# Fitting a nanobody to NuoE, one side chain at a time

A protein surface that mixes greasy side chains, charged groups and exposed backbone poses an awkward chemical problem. A binder has to displace water to cover it, and any polar group buried along the way needs a new partner. Here that surface belonged to NuoE, a subunit of bacterial NADH-quinone oxidoreductase, and the binder was a nanobody.

The target sequence, possibly a single domain of NuoE: MAPVDHGHVIPLLQAIQTEYGYLPREVVVDVAARTAIPPSHLFGVATFYAQFHLEEHGRHSVRVCKGTACHVRGRQAIQEAINEELGIEPGETTEDRRFTLETVACLGTCFLAPVVMVDHDYYGTVNAGKVGDILSPYE

The starting nanobody: QLQLVESGGGLVQAGGSLRLSCTASGSTELEGWFRQGPGKEREFVAYINVGSGDTYYADSVKGRFTISRDNAKNTLYLQMNSLKSEDTAVYYCAALRSEDDAKYVWGKGTRVTVSS

A model of the two together, with the target as the first chain:
Amino acid sequence: MAPVDHGHVIPLLQAIQTEYGYLPREVVVDVAARTAIPPSHLFGVATFYAQFHLEEHGRHSVRVCKGTACHVRGRQAIQEAINEELGIEPGETTEDRRFTLETVACLGTCFLAPVVMVDHDYYGTVNAGKVGDILSPYE
Amino acid sequence: QLQLVESGGGLVQAGGSLRLSCTASGSTELEGWFRQGPGKEREFVAYINVGSGDTYYADSVKGRFTISRDNAKNTLYLQMNSLKSEDTAVYYCAALRSEDDAKYVWGKGTRVTVSS
């Protein structure tokens, strides 16, 4: 069951996340104190909704499709090229906070595989040699 | 640049049929339909390889939807039969100009509403 939104909690958490790039624990606690909202309520909403990041998160999300068709079409090589280009493993964020590498269940895009998503941009028929060019425009 | 224009969306009763069209302004190698329901992520519906004619469908639409293409008109179609309320979504045409152009081009979408 989703937490009850008191009309201010989601916009408040969004404002914190816009400012800091994620929801630092100490900031959420301080905001709870200043707004007279119980910290447990703020954290409850923050952990329920996937948009909120309680850990440092990069300015850009990189996702690689995990679906069955993607495995057949070289997904592993593309995943490895992305890990190598960014210097991180899935679930991690680059040191400069430019990228967070996510691995998510495919949302049905595997049939155009291989699929890489950067933010809301879709890249299909990707090979490992194209990874650098795909990532380079994202500052 | 490549532009995609969808048409054919509208209001239809459950069990009814509708045909969507997407006209491309240039050559393409891969074309497909995606949809985005209220509060949901954009999801794959159907895909056609322009050169080979091979088609693929999401399990949720297989047997009910048919993707096809009129190469002379450079137009992609989606025939939707036996429509259900869960098919309510904005439907998007998507295409790759060539395999070397990794980034997909999207149309603006056409809304389909299935009433119960």
């Amino acid at each position: 069951m989703a937490p009850v939104d008191h009309g201010h909690v989601i916009p408040l958490l969004q404002a914190i996340q816009t400012e800091y790039g994620y929801l630092p624990r100490e900031v959420v606690v301080d905001v709870a104190a200043r707004t007279a909202i119980p910290p447990s309520h703020l954290f409850g909403v923050a952990t329920f909704y996937a948009q909120f990041h309680l850990e440092e998160h990069g300015r850009h999300s990189v996702r690689v499709c995990k679906g069955t068709a993607c495995h057949v079409r070289g997904r592993q090589a593309i995943q490895e090229a992305i890990n190598e280009e960014l210097g991180i493993e899935p679930g991690e964020t680059t040191e400069d906070r430019r990228f967070t590498l996510e691995t998510v269940a495919c949302l049905g895009t595997c049939f155009l595989a291989p699929v890489v998503m950067v933010d809301h941009d879709y890249y299909g028929t990707v090979n490992a040699g194209k990874v650098g060019d795909i990532l380079s425009p994202y500052e | 640049q490549l532009q995609l224009v969808e048409s054919g969306g509208g209001l239809v009763q459950a069990g009814g049929s509708l045909r969507l069209s997407c006209t491309a302004s240039g050559s393409t190698e891969l074309e497909g339909w995606f949809r985005q329901g209220p509060g949901k992520e954009r999801e794959f519906v159907a895909y056609i390889n322009v050169g080979s004619g091979d088609t693929y469908y999401a399990d949720s639409v297989k047997g009910r939807f048919t993707i096809s293409r009129d190469n002379a008109k450079n137009t992609l179609y989606l025939q939707m039969n036996s429509l259900k309320s869960e098919d309510t979504a904005v439907y998007y045409c998507a295409a790759l100009r060539s395999e070397d152009d990794a980034k997909y081009v999207w149309g603006k979408g056409t809304r389909v509403t299935v009433s119960s």

All structures and binding outcomes here were predicted by computer, not measured. Residues are numbered sequentially along each chain, without an antibody numbering scheme. Each step compared one binder mutation with the parent, the best design up to that point. The first parent had no reliably modelled position on the target.

## Step 1: p.Lys103Met

My read on p.Lys103Met was a probable loss in predicted affinity. Methionine kept the long, flexible shape of lysine but dropped its positive charge. Neither version could be placed confidently on the target, so no contact explained the loss. Lys103 stayed.

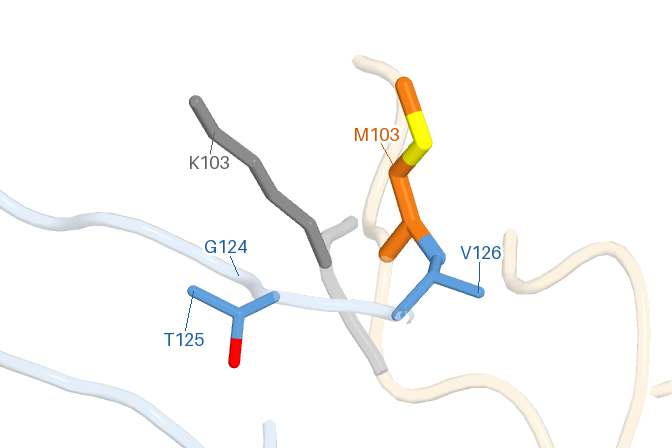
The p.Lys103Met site, with the old binder laid onto the new pose, shows the old side chain in gray, the new one in orange and target Gly124, Thr125 and Val126 in blue. Only one of the repeated predictions is pictured each time, with dashes for its possible hydrogen bonds; only those that persist from model to model count as bonds in the text.

## Step 2: p.Leu96Asp

For p.Leu96Asp, the direction of predicted binding was downward. A hydrophobic side chain became a short, charged one that is costly to bury. With both poses uncertain, that cost was only a possible explanation, and the mutation was dropped.

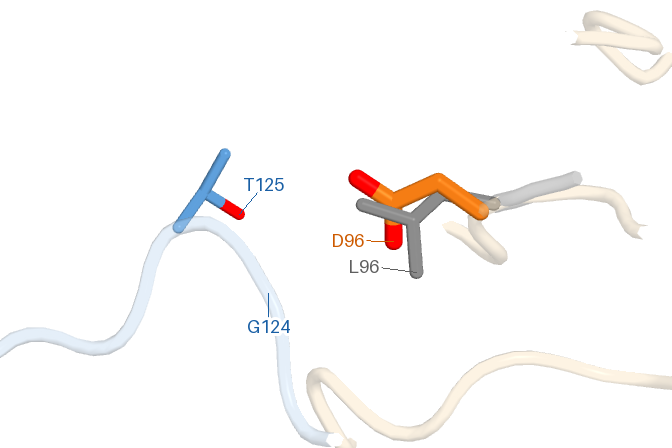
The p.Leu96Asp site is shown with target Gly124 and Thr125.

## Step 3: p.Lys103Phe

The p.Lys103Phe variant was modelled to bind worse than the parent. An aromatic ring replaced the charged chain, and the binder still lacked a dependable pose. Both replacements had removed the charge, hinting that it mattered, and lysine stayed again.

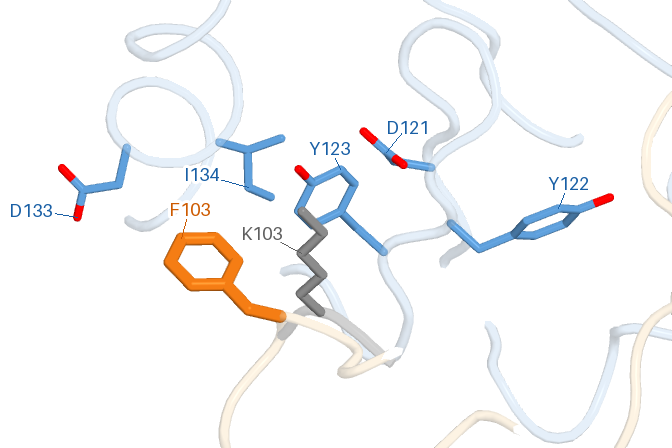
The p.Lys103Phe site appears with target Asp121, Tyr122, Tyr123, Asp133 and Ile134.

## Step 4: p.Ala102Tyr

With p.Ala102Tyr, computed binding came out about equal to the parent's. Trading a methyl group for a large phenolic side chain left the binder's placement unresolved, with no contacts to interpret. The parent was unchanged.

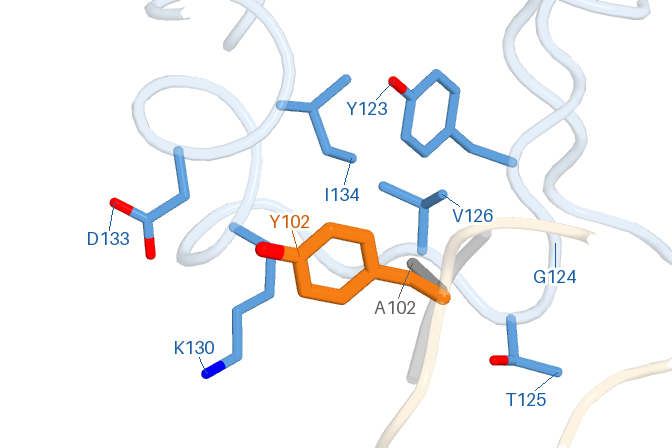
The p.Ala102Tyr site is drawn with target residues including Tyr123, Gly124, Lys130 and Ile134.

## Step 5: p.Leu96Trp

When p.Leu96Trp was applied, predicted binding went up. The binder now took a defined position, with Trp96 lying against target Gly124 and Thr125 and hydrogen bonding to the Gly124 backbone.

Glycine has no side chain to shield its backbone, so it plausibly suited a broad, flat indole ring carrying a hydrogen bond donor. Leucine offered neither feature. This variant became the parent.

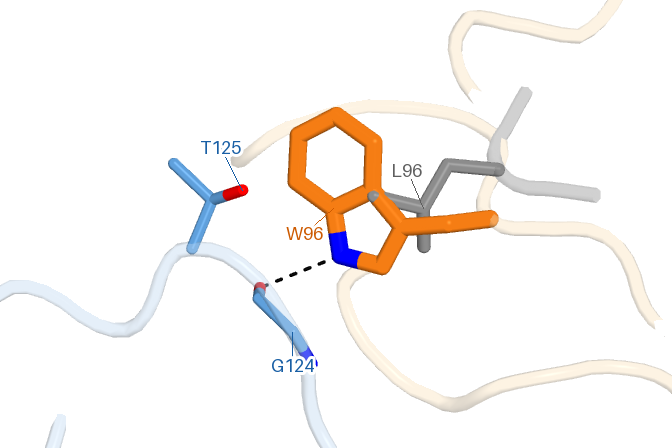
The p.Leu96Trp site is shown with target Gly124 and Thr125.

## Step 6: p.Asp100Asn

I read p.Asp100Asn as probably making no real difference to predicted affinity. Binder Asp100 had formed a salt bridge with target Lys130, while neutral asparagine found no lasting partner. The ion pair apparently added little, perhaps because water competed for both charges. Asp100 was retained.

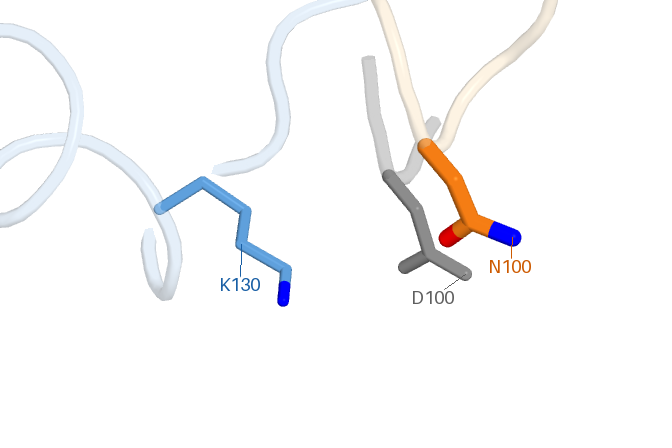
The p.Asp100Asn site appears with target Lys130.

## Step 7: p.Ala102Leu

For p.Ala102Leu, modelled binding moved upward. Alanine had made a backbone-to-backbone hydrogen bond with target Gly124. Leucine preserved it and also reached target Lys130, whose methylene groups offer nonpolar surface despite the charged tip.

Binder Trp96 lost its own hydrogen bond to Gly124 in this model, so the extra packing may have outweighed that loss. Leu102 was carried forward.

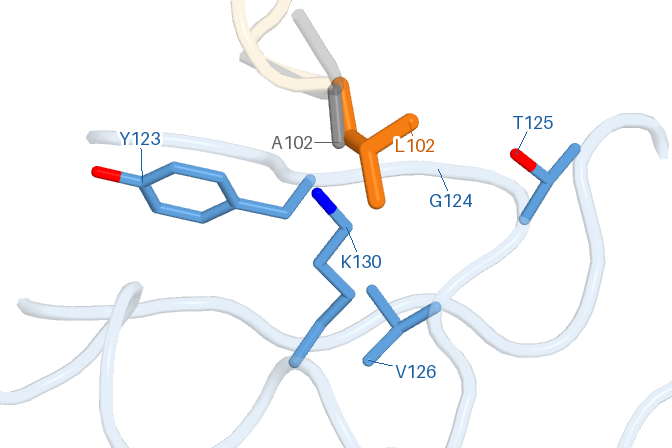
The p.Ala102Leu site is drawn with target Tyr123, Gly124, Thr125, Val126 and Lys130.

## Step 8: p.Trp96Val

The p.Trp96Val variant was predicted to bind far worse. In the parent, the indole rested on target Leu112 and Thr125. With valine, the whole binder lost its well-defined placement. A small branched side chain probably could not span that patch, however hydrophobic it was. Trp96 stayed.

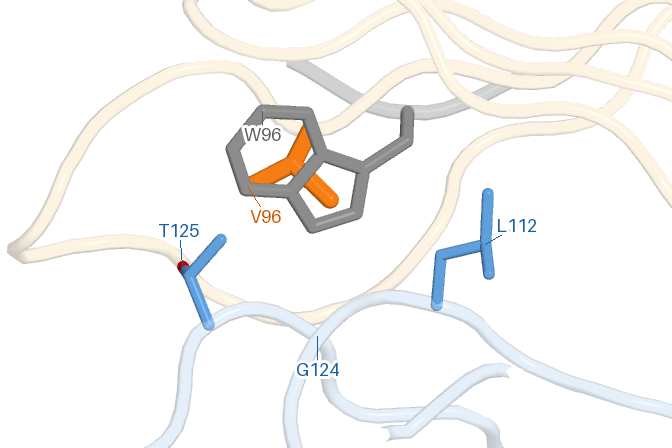
The p.Trp96Val site is shown with target Leu112, Gly124 and Thr125.

## Step 9: p.Tyr47Lys

With p.Tyr47Lys, computed binding came out weaker than the parent's. Tyrosine had leaned on target Phe111. Lysine touched both Phe111 and Leu112 and hydrogen bonded to the Phe111 backbone, but the binder shifted.

In the new pose, binder Trp96 regained its hydrogen bond to target Gly124, while binder Leu102 and Tyr104 picked up target Ile134 and Gly124, respectively. Meanwhile, binder Phe34, Phe44 and Trp96 lost their respective packing against target Thr109, Gly108 and Leu112. That lost aromatic packing, or the charge beside a greasy patch, may have cost more than the new contacts returned. The mutation was dropped.

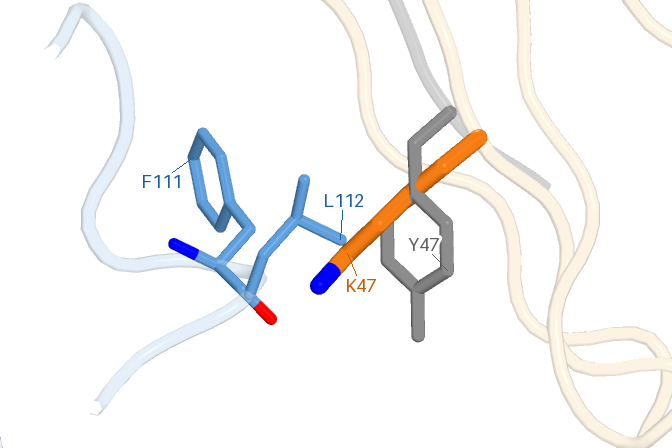
The p.Tyr47Lys site appears with target Phe111 and Leu112.

## Step 10: p.Leu102Ile

When p.Leu102Ile was applied, predicted binding stayed flat. The backbone hydrogen bond with target Gly124 survived, while the side chain traded target Lys130 for Tyr123 and Ile134. The two isomers seemed to find comparably useful nonpolar surface, and the parent kept leucine.

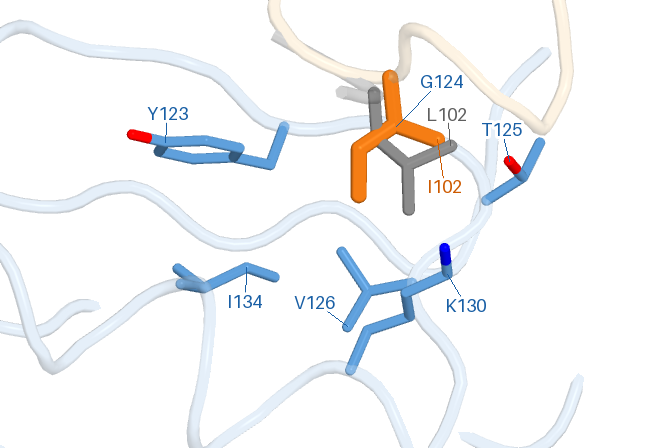
The p.Leu102Ile site is drawn with target residues including Tyr123, Gly124, Lys130 and Ile134.

## Step 11: p.Trp96Tyr

My read on p.Trp96Tyr was a likely drop in modelled affinity. Tryptophan had covered target Leu112 and Thr125, whereas tyrosine sat against Gly124 and hydrogen bonded to Thr125. Binder Tyr104 also lost contact with target Tyr123. Aromatic character alone seemed insufficient, perhaps because the smaller ring left Leu112 out of reach. Trp96 remained.

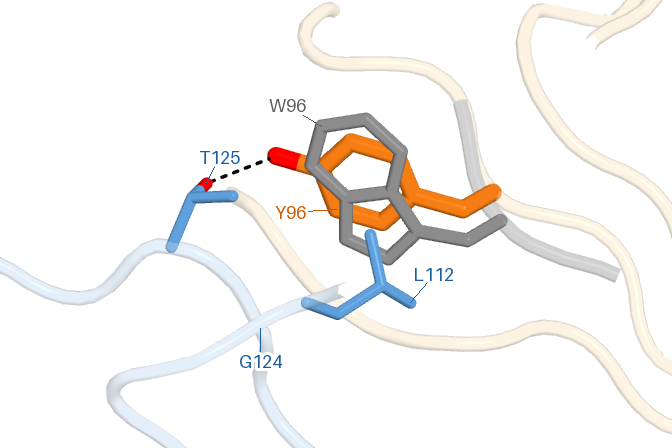
The p.Trp96Tyr site is shown with target Leu112, Gly124 and Thr125.

## Step 12: p.Leu30Tyr

For p.Leu30Tyr, predicted binding pointed upward. Leucine had reached only target Leu112, and tyrosine kept that contact while extending to Phe111. The larger ring probably covered these hydrophobic neighbors more fully, with the chance of a favorable aromatic pairing. Tyr30 joined the parent.

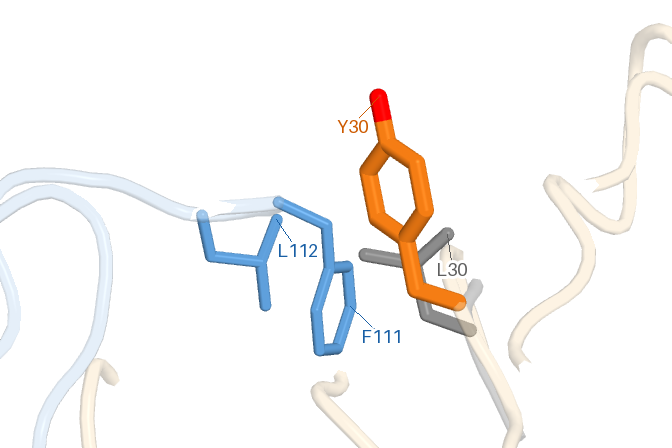
The p.Leu30Tyr site appears with target Phe111 and Leu112.

## Step 13: p.Tyr56Asp

The p.Tyr56Asp variant was expected to bind about as well as the parent. Neither residue touched the target consistently, which may explain why exchanging a ring for a negative charge mattered so little. The mutation was not kept.

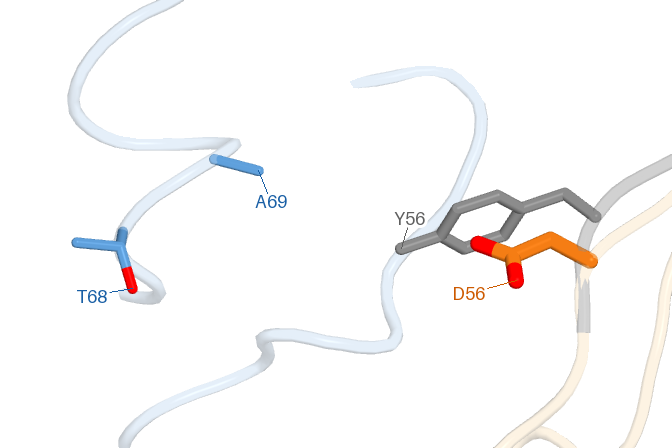
The p.Tyr56Asp site is drawn with target Thr68 and Ala69.

## Step 14: p.Tyr56Gly

With p.Tyr56Gly, modelled binding came out roughly level with the parent's. Glycine removed the side chain altogether and, like tyrosine, made no persistent target contact. The position appeared to contribute little in this parent, and Tyr56 stayed.

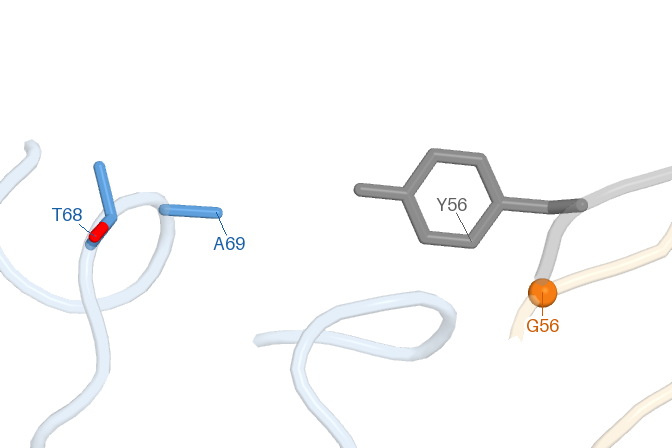
The p.Tyr56Gly site is shown with target Thr68 and Ala69.

## Step 15: p.Tyr47Met

When p.Tyr47Met was applied, computed binding held about steady. Methionine settled against target Phe111 as tyrosine had, suggesting that a flexible nonpolar chain could stand in for the phenol and that the hydroxyl was dispensable. The parent was unchanged.

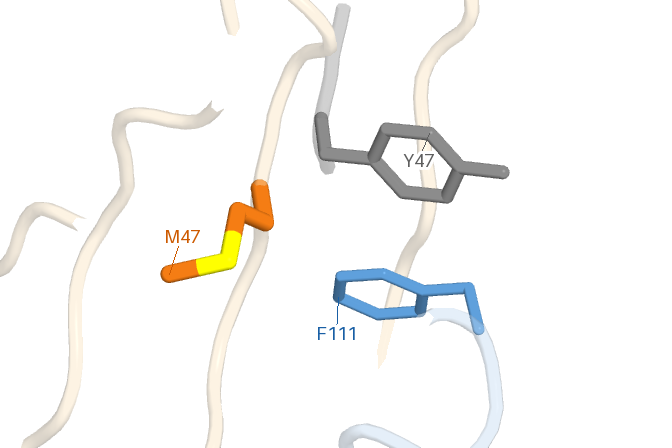
The p.Tyr47Met site appears with target Phe111.

## Step 16: p.Lys103Tyr

I read p.Lys103Tyr as a large loss in predicted affinity. Lysine had lain along target Asp121 and Tyr123 and formed a salt bridge with Asp121. With tyrosine, no trustworthy pose remained.

Lysine offers a hydrocarbon stem for packing and a positive tip for the carboxylate. Methionine, phenylalanine and tyrosine all lack that tip, a plausible common reason for their losses. Lys103 was retained.

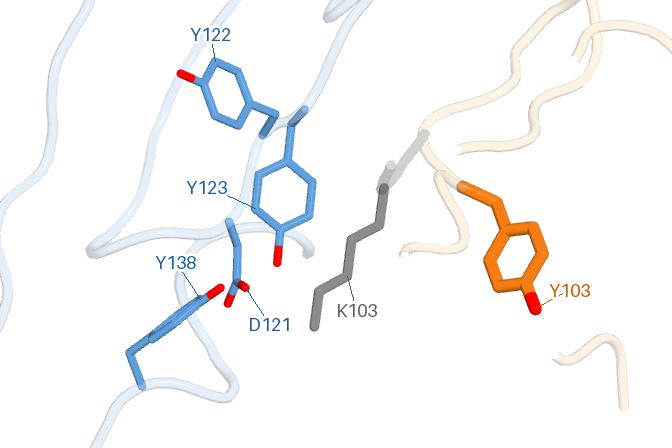
The p.Lys103Tyr site is drawn with target Asp121, Tyr122, Tyr123 and Tyr138.

## Step 17: p.Tyr47Phe

For p.Tyr47Phe, the direction of computed binding was upward. Both rings met target Phe111, so the contacts alone did not explain the gain.

Phenylalanine may have kept the ring's fit without the cost of burying a hydroxyl. That would be consistent with nonpolar but ringless methionine breaking even and charged lysine falling behind. Phe47 was carried forward.

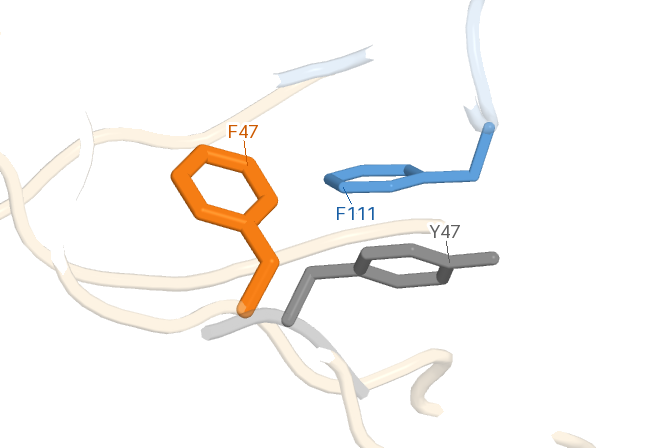
The p.Tyr47Phe site is shown with target Phe111.

## Step 18: p.Trp96Met

The p.Trp96Met variant was modelled to bind worse. In this parent, tryptophan contacted target Leu112, Gly124 and Thr125 and hydrogen bonded to the Gly124 backbone. Methionine reached the same residues without that bond. Losing both the donor and the rigid, flat surface probably hurt, and Trp96 stayed.

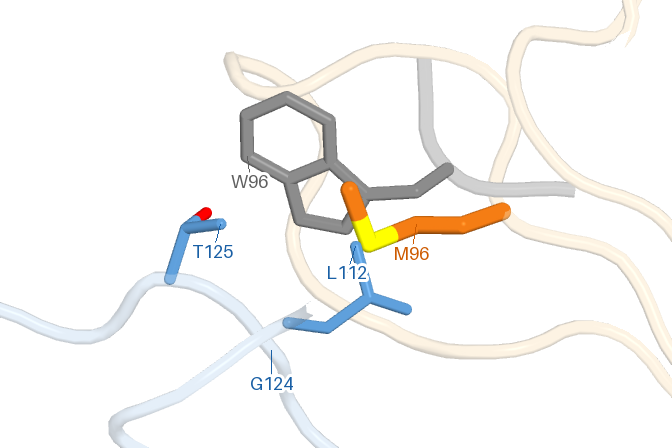
The p.Trp96Met site appears with target Leu112, Gly124 and Thr125.

## The best design: p.Leu30Tyr + p.Tyr47Phe + p.Leu96Trp + p.Ala102Leu

The top-ranked sequence: QLQLVESGGGLVQAGGSLRLSCTASGSTEYEGWFRQGPGKEREFVAFINVGSGDTYYADSVKGRFTISRDNAKNTLYLQMNSLKSEDTAVYYCAAWRSEDDLKYVWGKGTRVTVSS

Its predicted binding was far better than the starting nanobody's, although the interface was modelled with only moderate confidence.

Unchanged residues supplied much of that interface. Binder Tyr104 hydrogen bonded to target Thr109, paired backbones with Tyr122, and nestled against both as well as Leu112 and Tyr123. Binder Phe34 met target Thr109 and Tyr122, binder Phe44 covered target Gly108, Thr109 and Phe111, and binder Trp106 touched target Tyr122. Binder Glu41 formed a salt bridge with target Arg63. Binder Tyr56 also reached target Phe111 in this model.

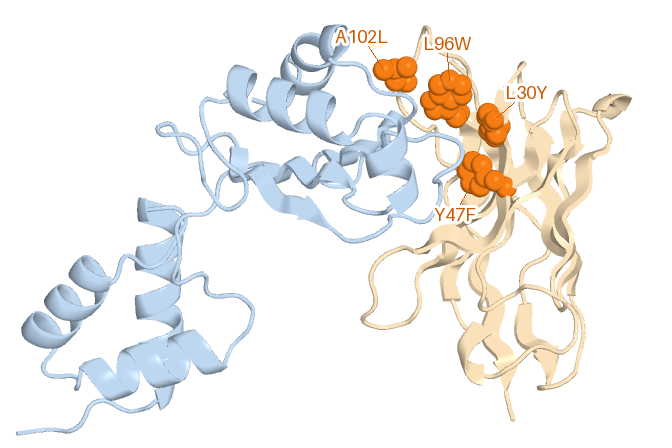
The whole final complex shows the target in pale blue, the binder in pale orange and the side chains that differ from the start as orange spheres.

## What this target wants from a binder

The predictions favored tryptophan at binder position 96, spread over target Leu112, Gly124 and Thr125, and lysine at 103, paired with target Asp121. These were the most sensitive positions tested. Around them, the models preferred tyrosine at 30 against target Phe111 and Leu112, phenylalanine at 47 against Phe111, and leucine or isoleucine at 102, whose backbone paired with target Gly124. Binder positions 56 and 100 tolerated the changes tried, while Tyr104 and the other unchanged contacts above went untested.

The changes to avoid, by these predictions, were shrinking binder Trp96, removing the positive charge at 103, and putting lysine at 47 beside the target's hydrophobic patch.